# Editing an antibody against glutaredoxin

Glutaredoxin's only tryptophan sat in a surface loop, where three hydrophobic side chains of an antibody Fv gathered around it. The steps below compared variants of that antibody, each against the best so far, called the working design. Every structure and outcome here came from computation, and no affinity was measured.

Target: MSAPPNSPAATGAAISSEPNPVREAIAKAIAEHRVILFMKGTPEAPACGFSARTVAALKALDAPFAAVDVLPDPRIRQELSAISSWPTIPQLFVDGELLGGCDIVTEMYESGELAAALR

Starting antibody: VH: QVQLVQSGAEVKKPGSSVKVSCKASGGTFRRYVISWVRQAPGQGLEYLGYILFLFDNTNYNEKFKGRVTITADKSTSTAYMELSSLRSEDTAVYYCARANGPGVFRFSKPMVWGQGTMVTVSS VL: DVVMTQSPLSLPVTLGQPASISCRSSQSLVFVDVFILLNWFQQRPGQSPRRLIYKASNRASGVPDRFSGSGSGTDFTLKISRVEAEDVGVYYCMQNFQGPATFGQGTKLEIK

The predicted pose of the binder on its target:
Amino acid sequence: MSAPPNSPAATGAAISSEPNPVREAIAKAIAEHRVILFMKGTPEAPACGFSARTVAALKALDAPFAAVDVLPDPRIRQELSAISSWPTIPQLFVDGELLGGCDIVTEMYESGELAAALR
Amino acid sequence: QVQLVQSGAEVKKPGSSVKVSCKASGGTFRRYVISWVRQAPGQGLEYLGYILFLFDNTNYNEKFKGRVTITADKSTSTAYMELSSLRSEDTAVYYCARANGPGVFRFSKPMVWGQGTMVTVSS
Amino acid sequence: DVVMTQSPLSLPVTLGQPASISCRSSQSLVFVDVFILLNWFQQRPGQSPRRLIYKASNRASGVPDRFSGSGSGTDFTLKISRVEAEDVGVYYCMQNFQGPATFGQGTKLEIK
Repeated sequence: MSAPPNSPAATGAAISSEPNPVREAIAKAIAEHRVILFMKGTPEAPACGFSARTVAALKALDAPFAAVDVLPDPRIRQELSAISSWPTIPQLFVDGELLGGCDIVTEMYESGELAAALR
Repeated sequence: QVQLVQSGAEVKKPGSSVKVSCKASGGTFRRYVISWVRQAPGQGLEYLGYILFLFDNTNYNEKFKGRVTITADKSTSTAYMELSSLRSEDTAVYYCARANGPGVFRFSKPMVWGQGTMVTVSS
Repeated sequence: DVVMTQSPLSLPVTLGQPASISCRSSQSLVFVDVFILLNWFQQRPGQSPRRLIYKASNRASGVPDRFSGSGSGTDFTLKISRVEAEDVGVYYCMQNFQGPATFGQGTKLEIK
């Protein structure tokens, strides 16, 4: 039984095992906050319509949440999307799990599934 | 609730291609991935790849890169897996499975598996 | 690729007795000291697989509490406290942390 070392070319978009402090900070934030939203802008001043709609759904449910603005440091979006395998912003995490972006959160809000997830 | 129904068994000659369908019913399909896994007779499970339905993002096991293509038709809630340049070693049951999503943050919800599609490659 | 190695590959067990299945990964499945990304699946004869355990130790919905998972790093264990007739089948460990997703070879559990 002999397995060669893993090759980056063999896996394509695989998560690297090398130290990455931005990636580690993102994962820690997801683990430490029950509800956390990665967005463009802040909840008080969303910088895009998708982020604004997502914030609106959370506020309509009176759900407390942490927020991270990805715009000041483009590494945040790059590393977040790499480890979540989700290509767009915003991204909503609840209990350490990705629920989705704006379209999915809106759909879950309208169906009542978002309220259930946030309880 | 959510059911995955796969297309029927296929018998193929070496060098040809097969395309297996996986139709979801009974729930939202958009936020999930459809993964494809195969099982040769008497053997274990082998991952082929996935598609993230909402974005048509795909990820393939490098072992099959160049031979496998995974696609989706959102209007019919159907995913497809096509395997080309078939060999006798590709004889297997091919499963689709709906997973909570790609990445390390999608794991708590149950997976839903299709019934499997037997593909036999023989001369 | 991450190699997943199970032992034993064949596990005859007397009904009502415990069973234990080991899985070793060639790389750590612990992400940022928080997430342990190891799954266990059961495949009963003639059926599609179903997930039993996620994150090494969490039972999936509808899985009886006689199933438990443990382990971290590279060494993982699935235990069945009292084997029942319906537990016959093949058990697979699986990682979906480092691409591509990979499975162990399977452990065939049989009632002797």

Numbering ran sequentially along each chain. Antibody residues are marked heavy or light, and all others belong to the target.

At the start, heavy Leu52, Leu54 and Phe55 in CDR-H2 surrounded target Trp86. Heavy Phe105 in CDR-H3 nestled among target residues including Ile30, Ile83 and Phe93. CDR-L1 lay against the helix carrying Ala27, and heavy Arg30 paired with Glu107.

## Step 1: heavy proline 102 to glutamine, heavy arginine 106 to valine

These CDR-H3 edits were predicted to impair binding severely. Heavy Pro102 had rested on Ser85, while heavy Arg106 only grazed Trp86 and Leu98. The variant could not be placed reliably, so its contacts offered no explanation.

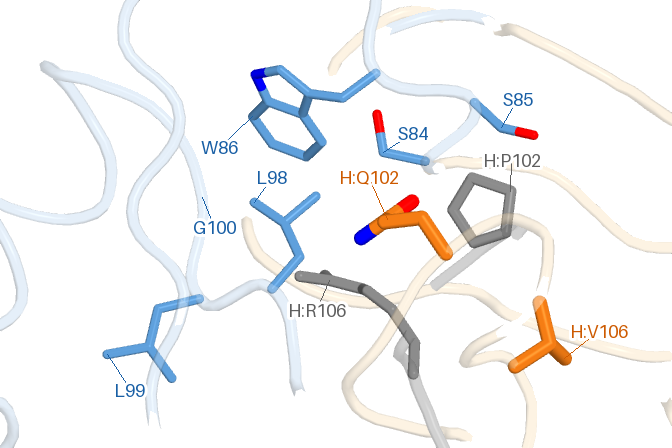
Heavy proline 102 to glutamine and arginine 106 to valine near target Ser85 and Trp86, with old side chains gray, new ones orange and target residues blue. Only one of the repeated predictions is pictured each time, with dashes for its possible hydrogen bonds; the description keeps to bonds found in a majority of the models.

## Step 2: heavy proline 102 to serine, heavy arginine 106 to leucine

With serine and leucine, the predicted effect was neutral. The pose shifted, heavy Ser102 hydrogen-bonded to the Ser84 backbone, and heavy Leu106 found no lasting contact. The new bond may have offset the proline's lost packing. Neither edit was kept.

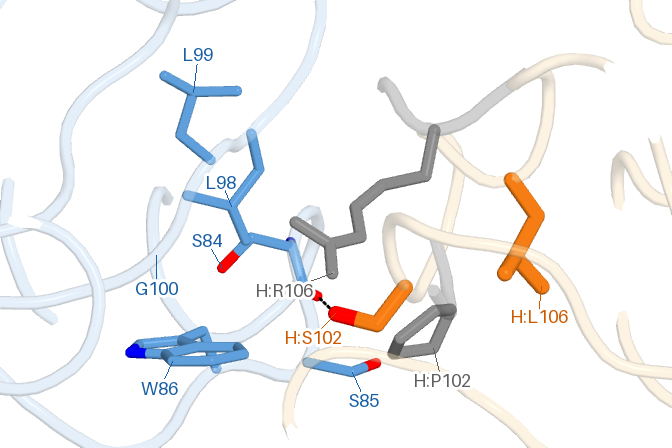
Heavy proline 102 to serine and arginine 106 to leucine near target Ser84 and Ser85.

## Step 3: heavy arginine 106 to isoleucine, light valine 32 to lysine

The predicted effect was strongly negative. Light Val32 in CDR-L1 had fitted against Glu24 and Ala27, and the variant had no dependable pose. A long, charged lysine may have suited that helix poorly, though the heavy edit could also have contributed.

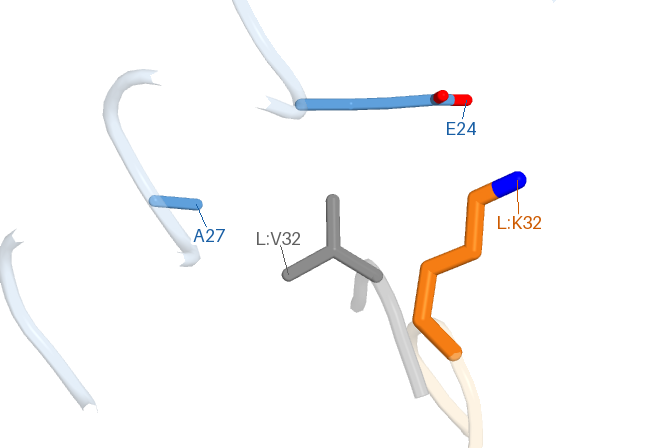
Light valine 32 to lysine, overlaid on the earlier pose beside target Glu24 and Ala27.

## Step 4: light glutamine 27 to asparagine, light valine 32 to arginine

This CDR-L1 pair was predicted to weaken binding greatly, and no trustworthy pose emerged. Light Gln27 had made no stable contact, so suspicion fell on replacing the compact valine. Having acidic Glu24 nearby did not guarantee a place for a positive charge.

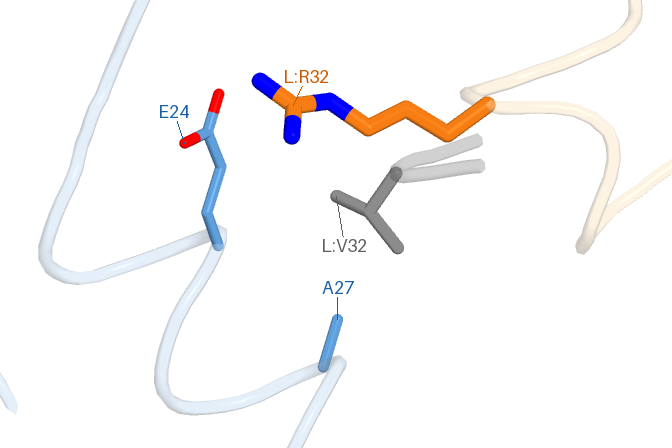
Light valine 32 to arginine, overlaid on the earlier pose beside target Glu24 and Ala27.

## Step 5: heavy leucine 54 to isoleucine, light glycine 99 to leucine

Together these were predicted to improve binding, and both entered the working design. Heavy Ile54 touched Trp86 and Ile104 as leucine had, perhaps fitting better with its different branching. In CDR-L3, light Gly99 had brushed Ala14, while its replacement had no steady partner. The contacts did not reveal which edit helped.

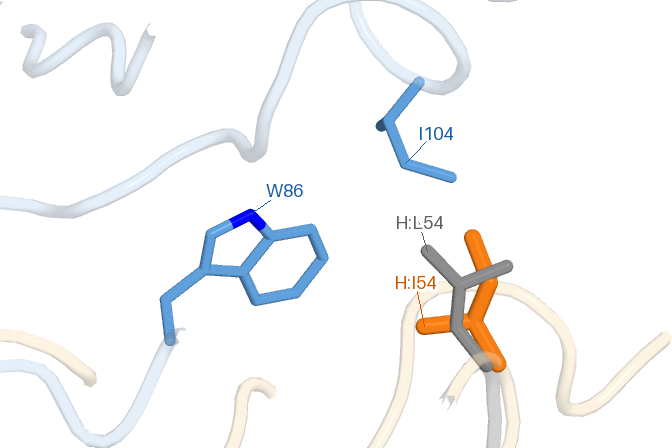
Heavy leucine 54 to isoleucine beside target Trp86 and Ile104.

## Step 6: heavy phenylalanine 53 to valine, heavy asparagine 57 to isoleucine

The predicted effect of this CDR-H2 pair was strongly positive, and both were carried forward. Heavy Asn57 had scarcely reached Pro87, whereas isoleucine settled against Ala10. That nonpolar contact may have helped. Heavy position 53 held no contact before or after, but an indirect contribution remained possible.

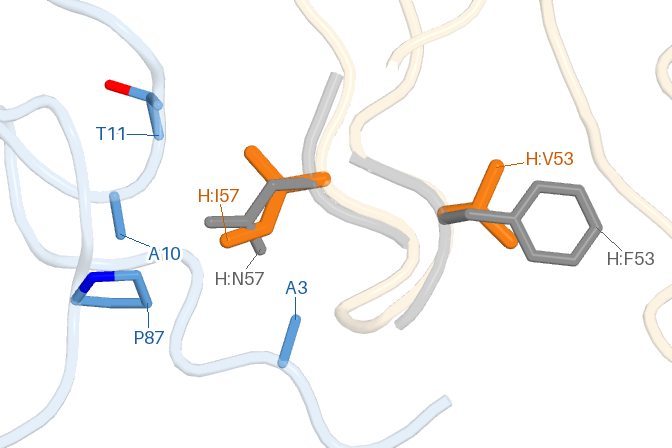
Heavy phenylalanine 53 to valine and asparagine 57 to isoleucine, with target Ala10, Thr11 and Pro87.

## Step 7: heavy phenylalanine 55 to threonine, heavy phenylalanine 107 to arginine

Binding was predicted to suffer badly. Heavy Phe55 had covered Trp86, Pro87 and Thr88. In the working design's CDR-H3, heavy Phe107 lay on Gly96 and Glu97, its backbone hydrogen-bonding to the latter. The variant lacked a reliable pose, plausibly because polar side chains could not replace two broad aromatic surfaces.

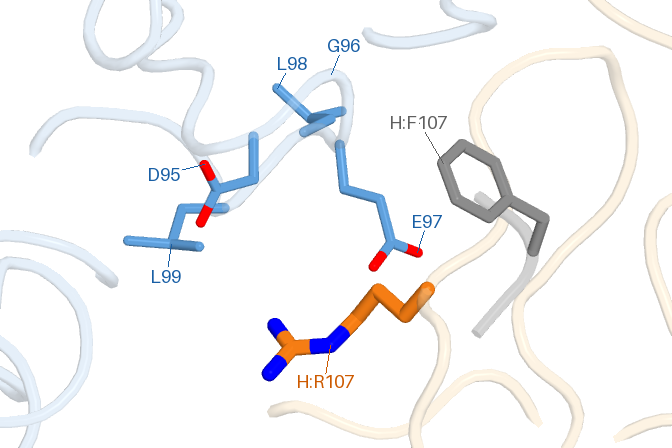
Heavy phenylalanine 107 to arginine, overlaid on the earlier pose near target Gly96 and Glu97.

## Step 8: heavy arginine 106 to phenylalanine, light leucine 99 to alanine

These edits had a large negative predicted effect. By now heavy Arg106 hydrogen-bonded to the backbones of Ser84 and Ser85, and light Leu99 touched Gly12 and Ala13. Neither replacement held a contact, and a phenyl ring cannot donate such bonds. The pose moved, and heavy Phe107 lost its packing on Gly96 and Glu97.

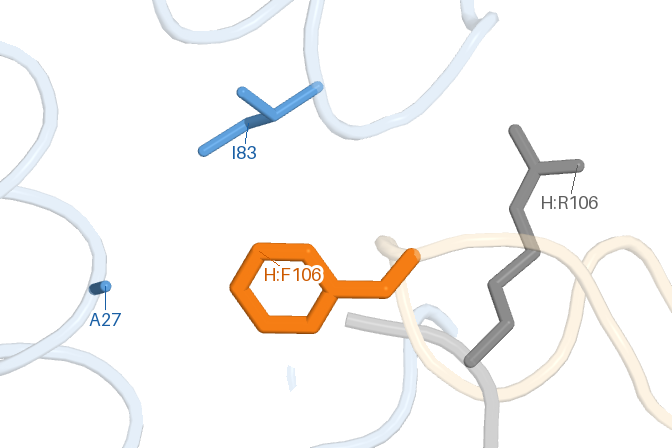
Heavy arginine 106 to phenylalanine, with the old antibody overlaid on the new pose and target Ala27 and Ile83 drawn.

## Step 9: heavy arginine 31 to leucine, heavy glycine 103 to lysine

The pair was predicted to impair binding sharply, leaving no credible pose. Heavy Arg31 in CDR-H1 had formed salt bridges with Glu107 and Glu113, which leucine could not supply. Heavy Gly103 in CDR-H3 had skimmed Ile83 through Ser85, where lysine may have lacked room.

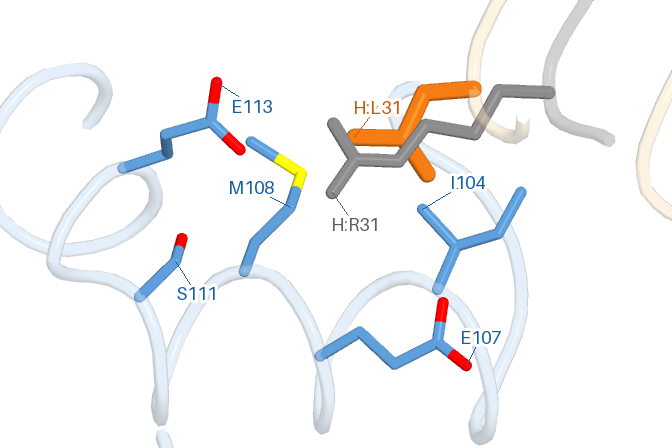
Heavy arginine 31 to leucine near target Ile104, Glu107 and Glu113.

## Step 10: heavy arginine 30 to lysine, heavy arginine 106 to phenylalanine

Predicted binding fell steeply. Heavy Arg30 in CDR-H1 had bridged Asp103 and Glu107, but lysine, with its smaller charged tip, kept only Glu107. Heavy Phe106 leaned on Leu98 in place of arginine's hydrogen bonds, the pose shifted, and heavy Phe107 left Gly96. The new packing apparently could not repay those losses.

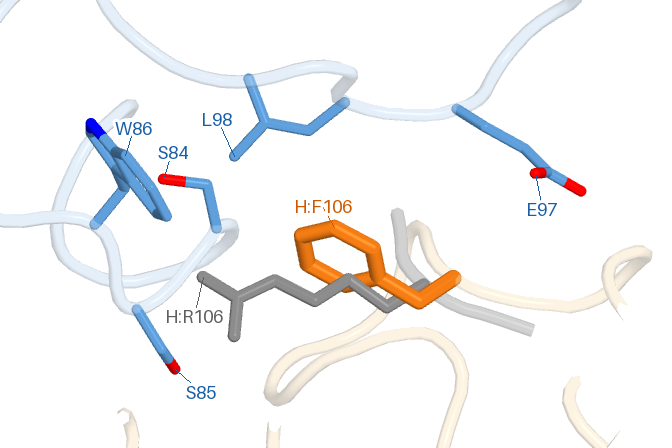
Heavy arginine 106 to phenylalanine near target Ser84, Ser85 and Leu98.

## Step 11: heavy glycine 103 to aspartate, light valine 32 to glutamine

Here the predicted effect was heavily negative. Light Gln32 kept valine's partners and added Arg23, but heavy Asp103 lost glycine's faint contacts. In the altered pose, heavy Val104 lost its backbone bond with Ile83, heavy Phe105 left Ala27, and heavy Arg106 released Ser85. This suggested a disturbance along CDR-H3.

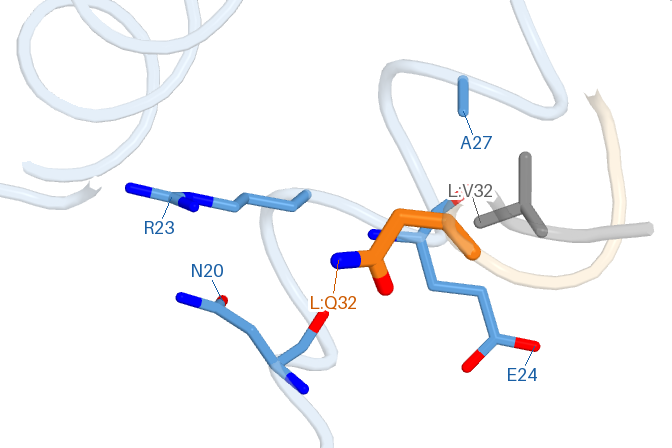
Light valine 32 to glutamine beside target Arg23, Glu24 and Ala27.

## Step 12: heavy proline 102 to valine, heavy arginine 106 to phenylalanine

Much weaker binding was predicted. Heavy Val102 only brushed Ser85, and heavy Phe106 replaced arginine's hydrogen bonds with no lasting contact. As the antibody moved, heavy Phe105 lost Ala27, and heavy Phe107 lost Gly96 and its bond to Glu97. The original pair may have braced the loop.

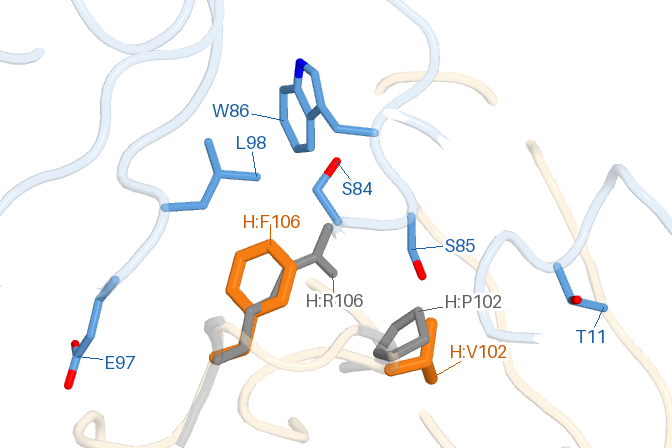
Heavy proline 102 to valine and arginine 106 to phenylalanine near target Ser84 and Ser85.

## Step 13: heavy aspartate 56 to leucine, light phenylalanine 31 to leucine

The predicted effect was positive, and both leucines joined the working design. Heavy position 56 in CDR-H2 had no stable contact either way. Light Leu31 kept Ala27 but gave up Ile83, while light Val32 gained Lys28 and light Phe35 gained Ala31 and Gly96. The smaller side chain may have let CDR-L1 settle, although neither edit was tested alone.

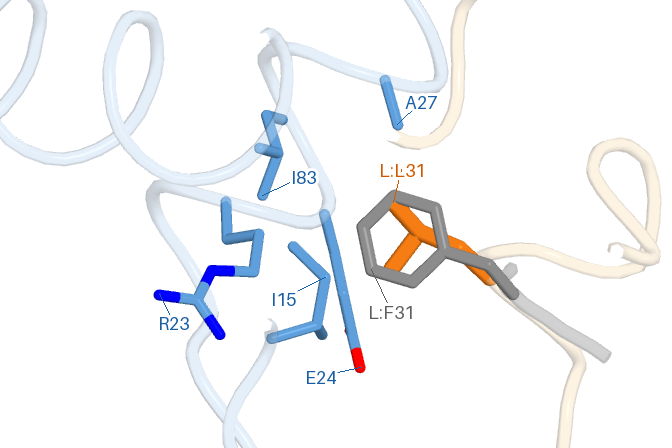
Light phenylalanine 31 to leucine near target Ala27 and Ile83.

## Step 14: heavy arginine 31 to tyrosine, heavy arginine 106 to phenylalanine

The two aromatics were predicted to impair binding greatly, and the complex could not be modelled with confidence. Neutral tyrosine could not reproduce the salt bridges to Glu107 and Glu113, nor phenylalanine the bond to Ser85's backbone. Either loss may have mattered.

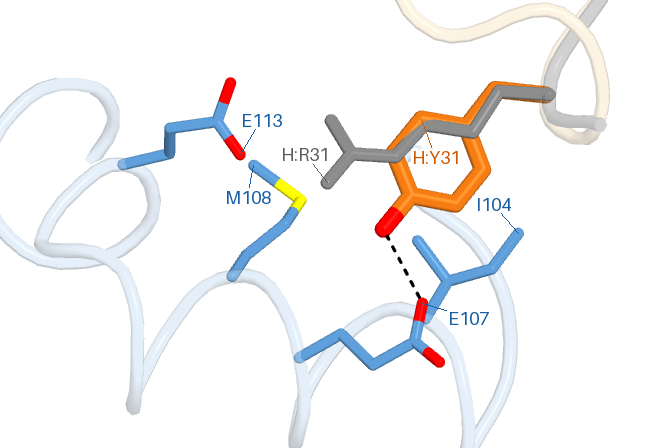
Heavy arginine 31 to tyrosine near target Glu107 and Glu113.

## Step 15: heavy valine 104 to methionine, light valine 34 to tryptophan

Enlarging both valines had a strongly negative predicted effect. Heavy Met104 retained its packing and backbone bond with Ile83, and light Trp34 in CDR-L1 stayed on Ala31. Heavy Ile57 gained Pro87, but heavy Arg106 lost Ser85, heavy Phe107 lost Gly96 and light Val32 lost Lys28. The added bulk perhaps displaced its neighbors.

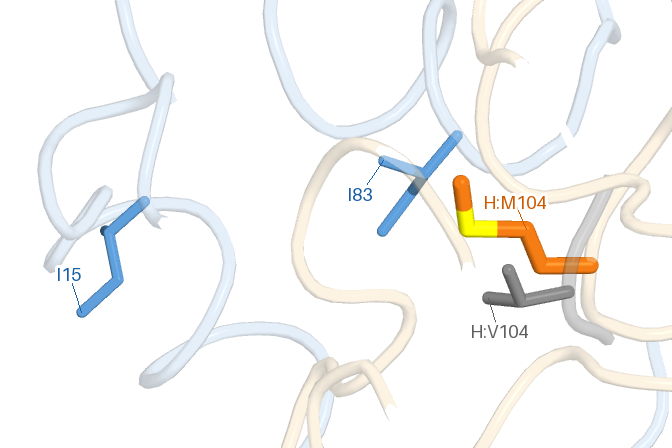
Heavy valine 104 to methionine beside target Ile15 and Ile83.

## Step 16: heavy proline 102 to phenylalanine, heavy valine 104 to phenylalanine

These rings were predicted to make binding far worse. Heavy Phe102 traded packing on Ser85 for a backbone hydrogen bond, and heavy Phe104 added Ile15 while holding Ile83. However, heavy Phe105 left Ala27, heavy Phe107 lost its bond to Glu97, and light Phe35 left Gly96. Local gains seemed to cost the wider fit.

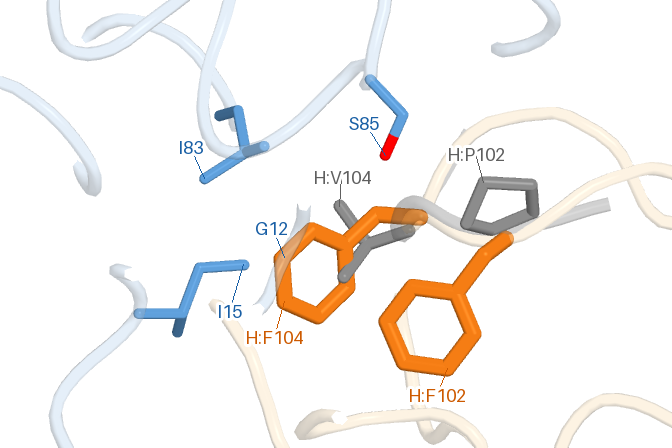
Heavy proline 102 and valine 104, each to phenylalanine, near target Ile15, Ile83 and Ser85.

## The resulting design

The best design came from step 13 and was predicted to bind far better than the start. It combined heavy Val53, Ile54, Leu56 and Ile57 with light Leu31 and Leu99.

Final antibody: VH: QVQLVQSGAEVKKPGSSVKVSCKASGGTFRRYVISWVRQAPGQGLEYLGYILVIFLITNYNEKFKGRVTITADKSTSTAYMELSSLRSEDTAVYYCARANGPGVFRFSKPMVWGQGTMVTVSS VL: DVVMTQSPLSLPVTLGQPASISCRSSQSLVLVDVFILLNWFQQRPGQSPRRLIYKASNRASGVPDRFSGSGSGTDFTLKISRVEAEDVGVYYCMQNFQLPATFGQGTKLEIK

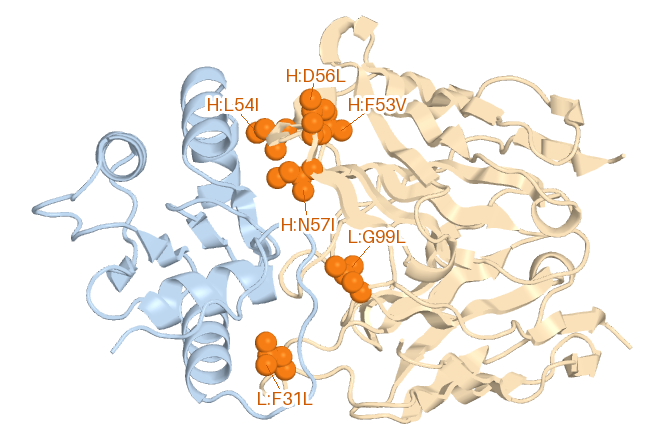
The final complex, with the target pale blue, the antibody pale orange and side chains differing from the start as orange spheres.

## What this target wanted

The predictions favored hydrophobic side chains around Trp86, supplied by heavy Leu52, Ile54 and Phe55, with heavy Ile57 reaching Thr11. They also favored arginines at heavy 30 and 31, facing the acidic patch of Glu107 and Glu113.

In CDR-H3, the preferred arrangement placed aromatic heavy Phe105 against Ile30, Ile83 and Phe93, and heavy Phe107 on Gly96 and Glu97. Compact residues occupied heavy 102 to 104, while heavy Arg106 and Ser108 hydrogen-bonded to Ser85 and Glu97, respectively. Against the Ala27 helix, modest aliphatic side chains at light 31, 32 and 34 fared best.

The predictions argued against long polar residues at light 32, phenylalanine at heavy 106, extra bulk at heavy 103 and 104, and removing the salt bridges or the heavy chain's contacting rings. Because every edit came paired with another, these preferences remained inferences.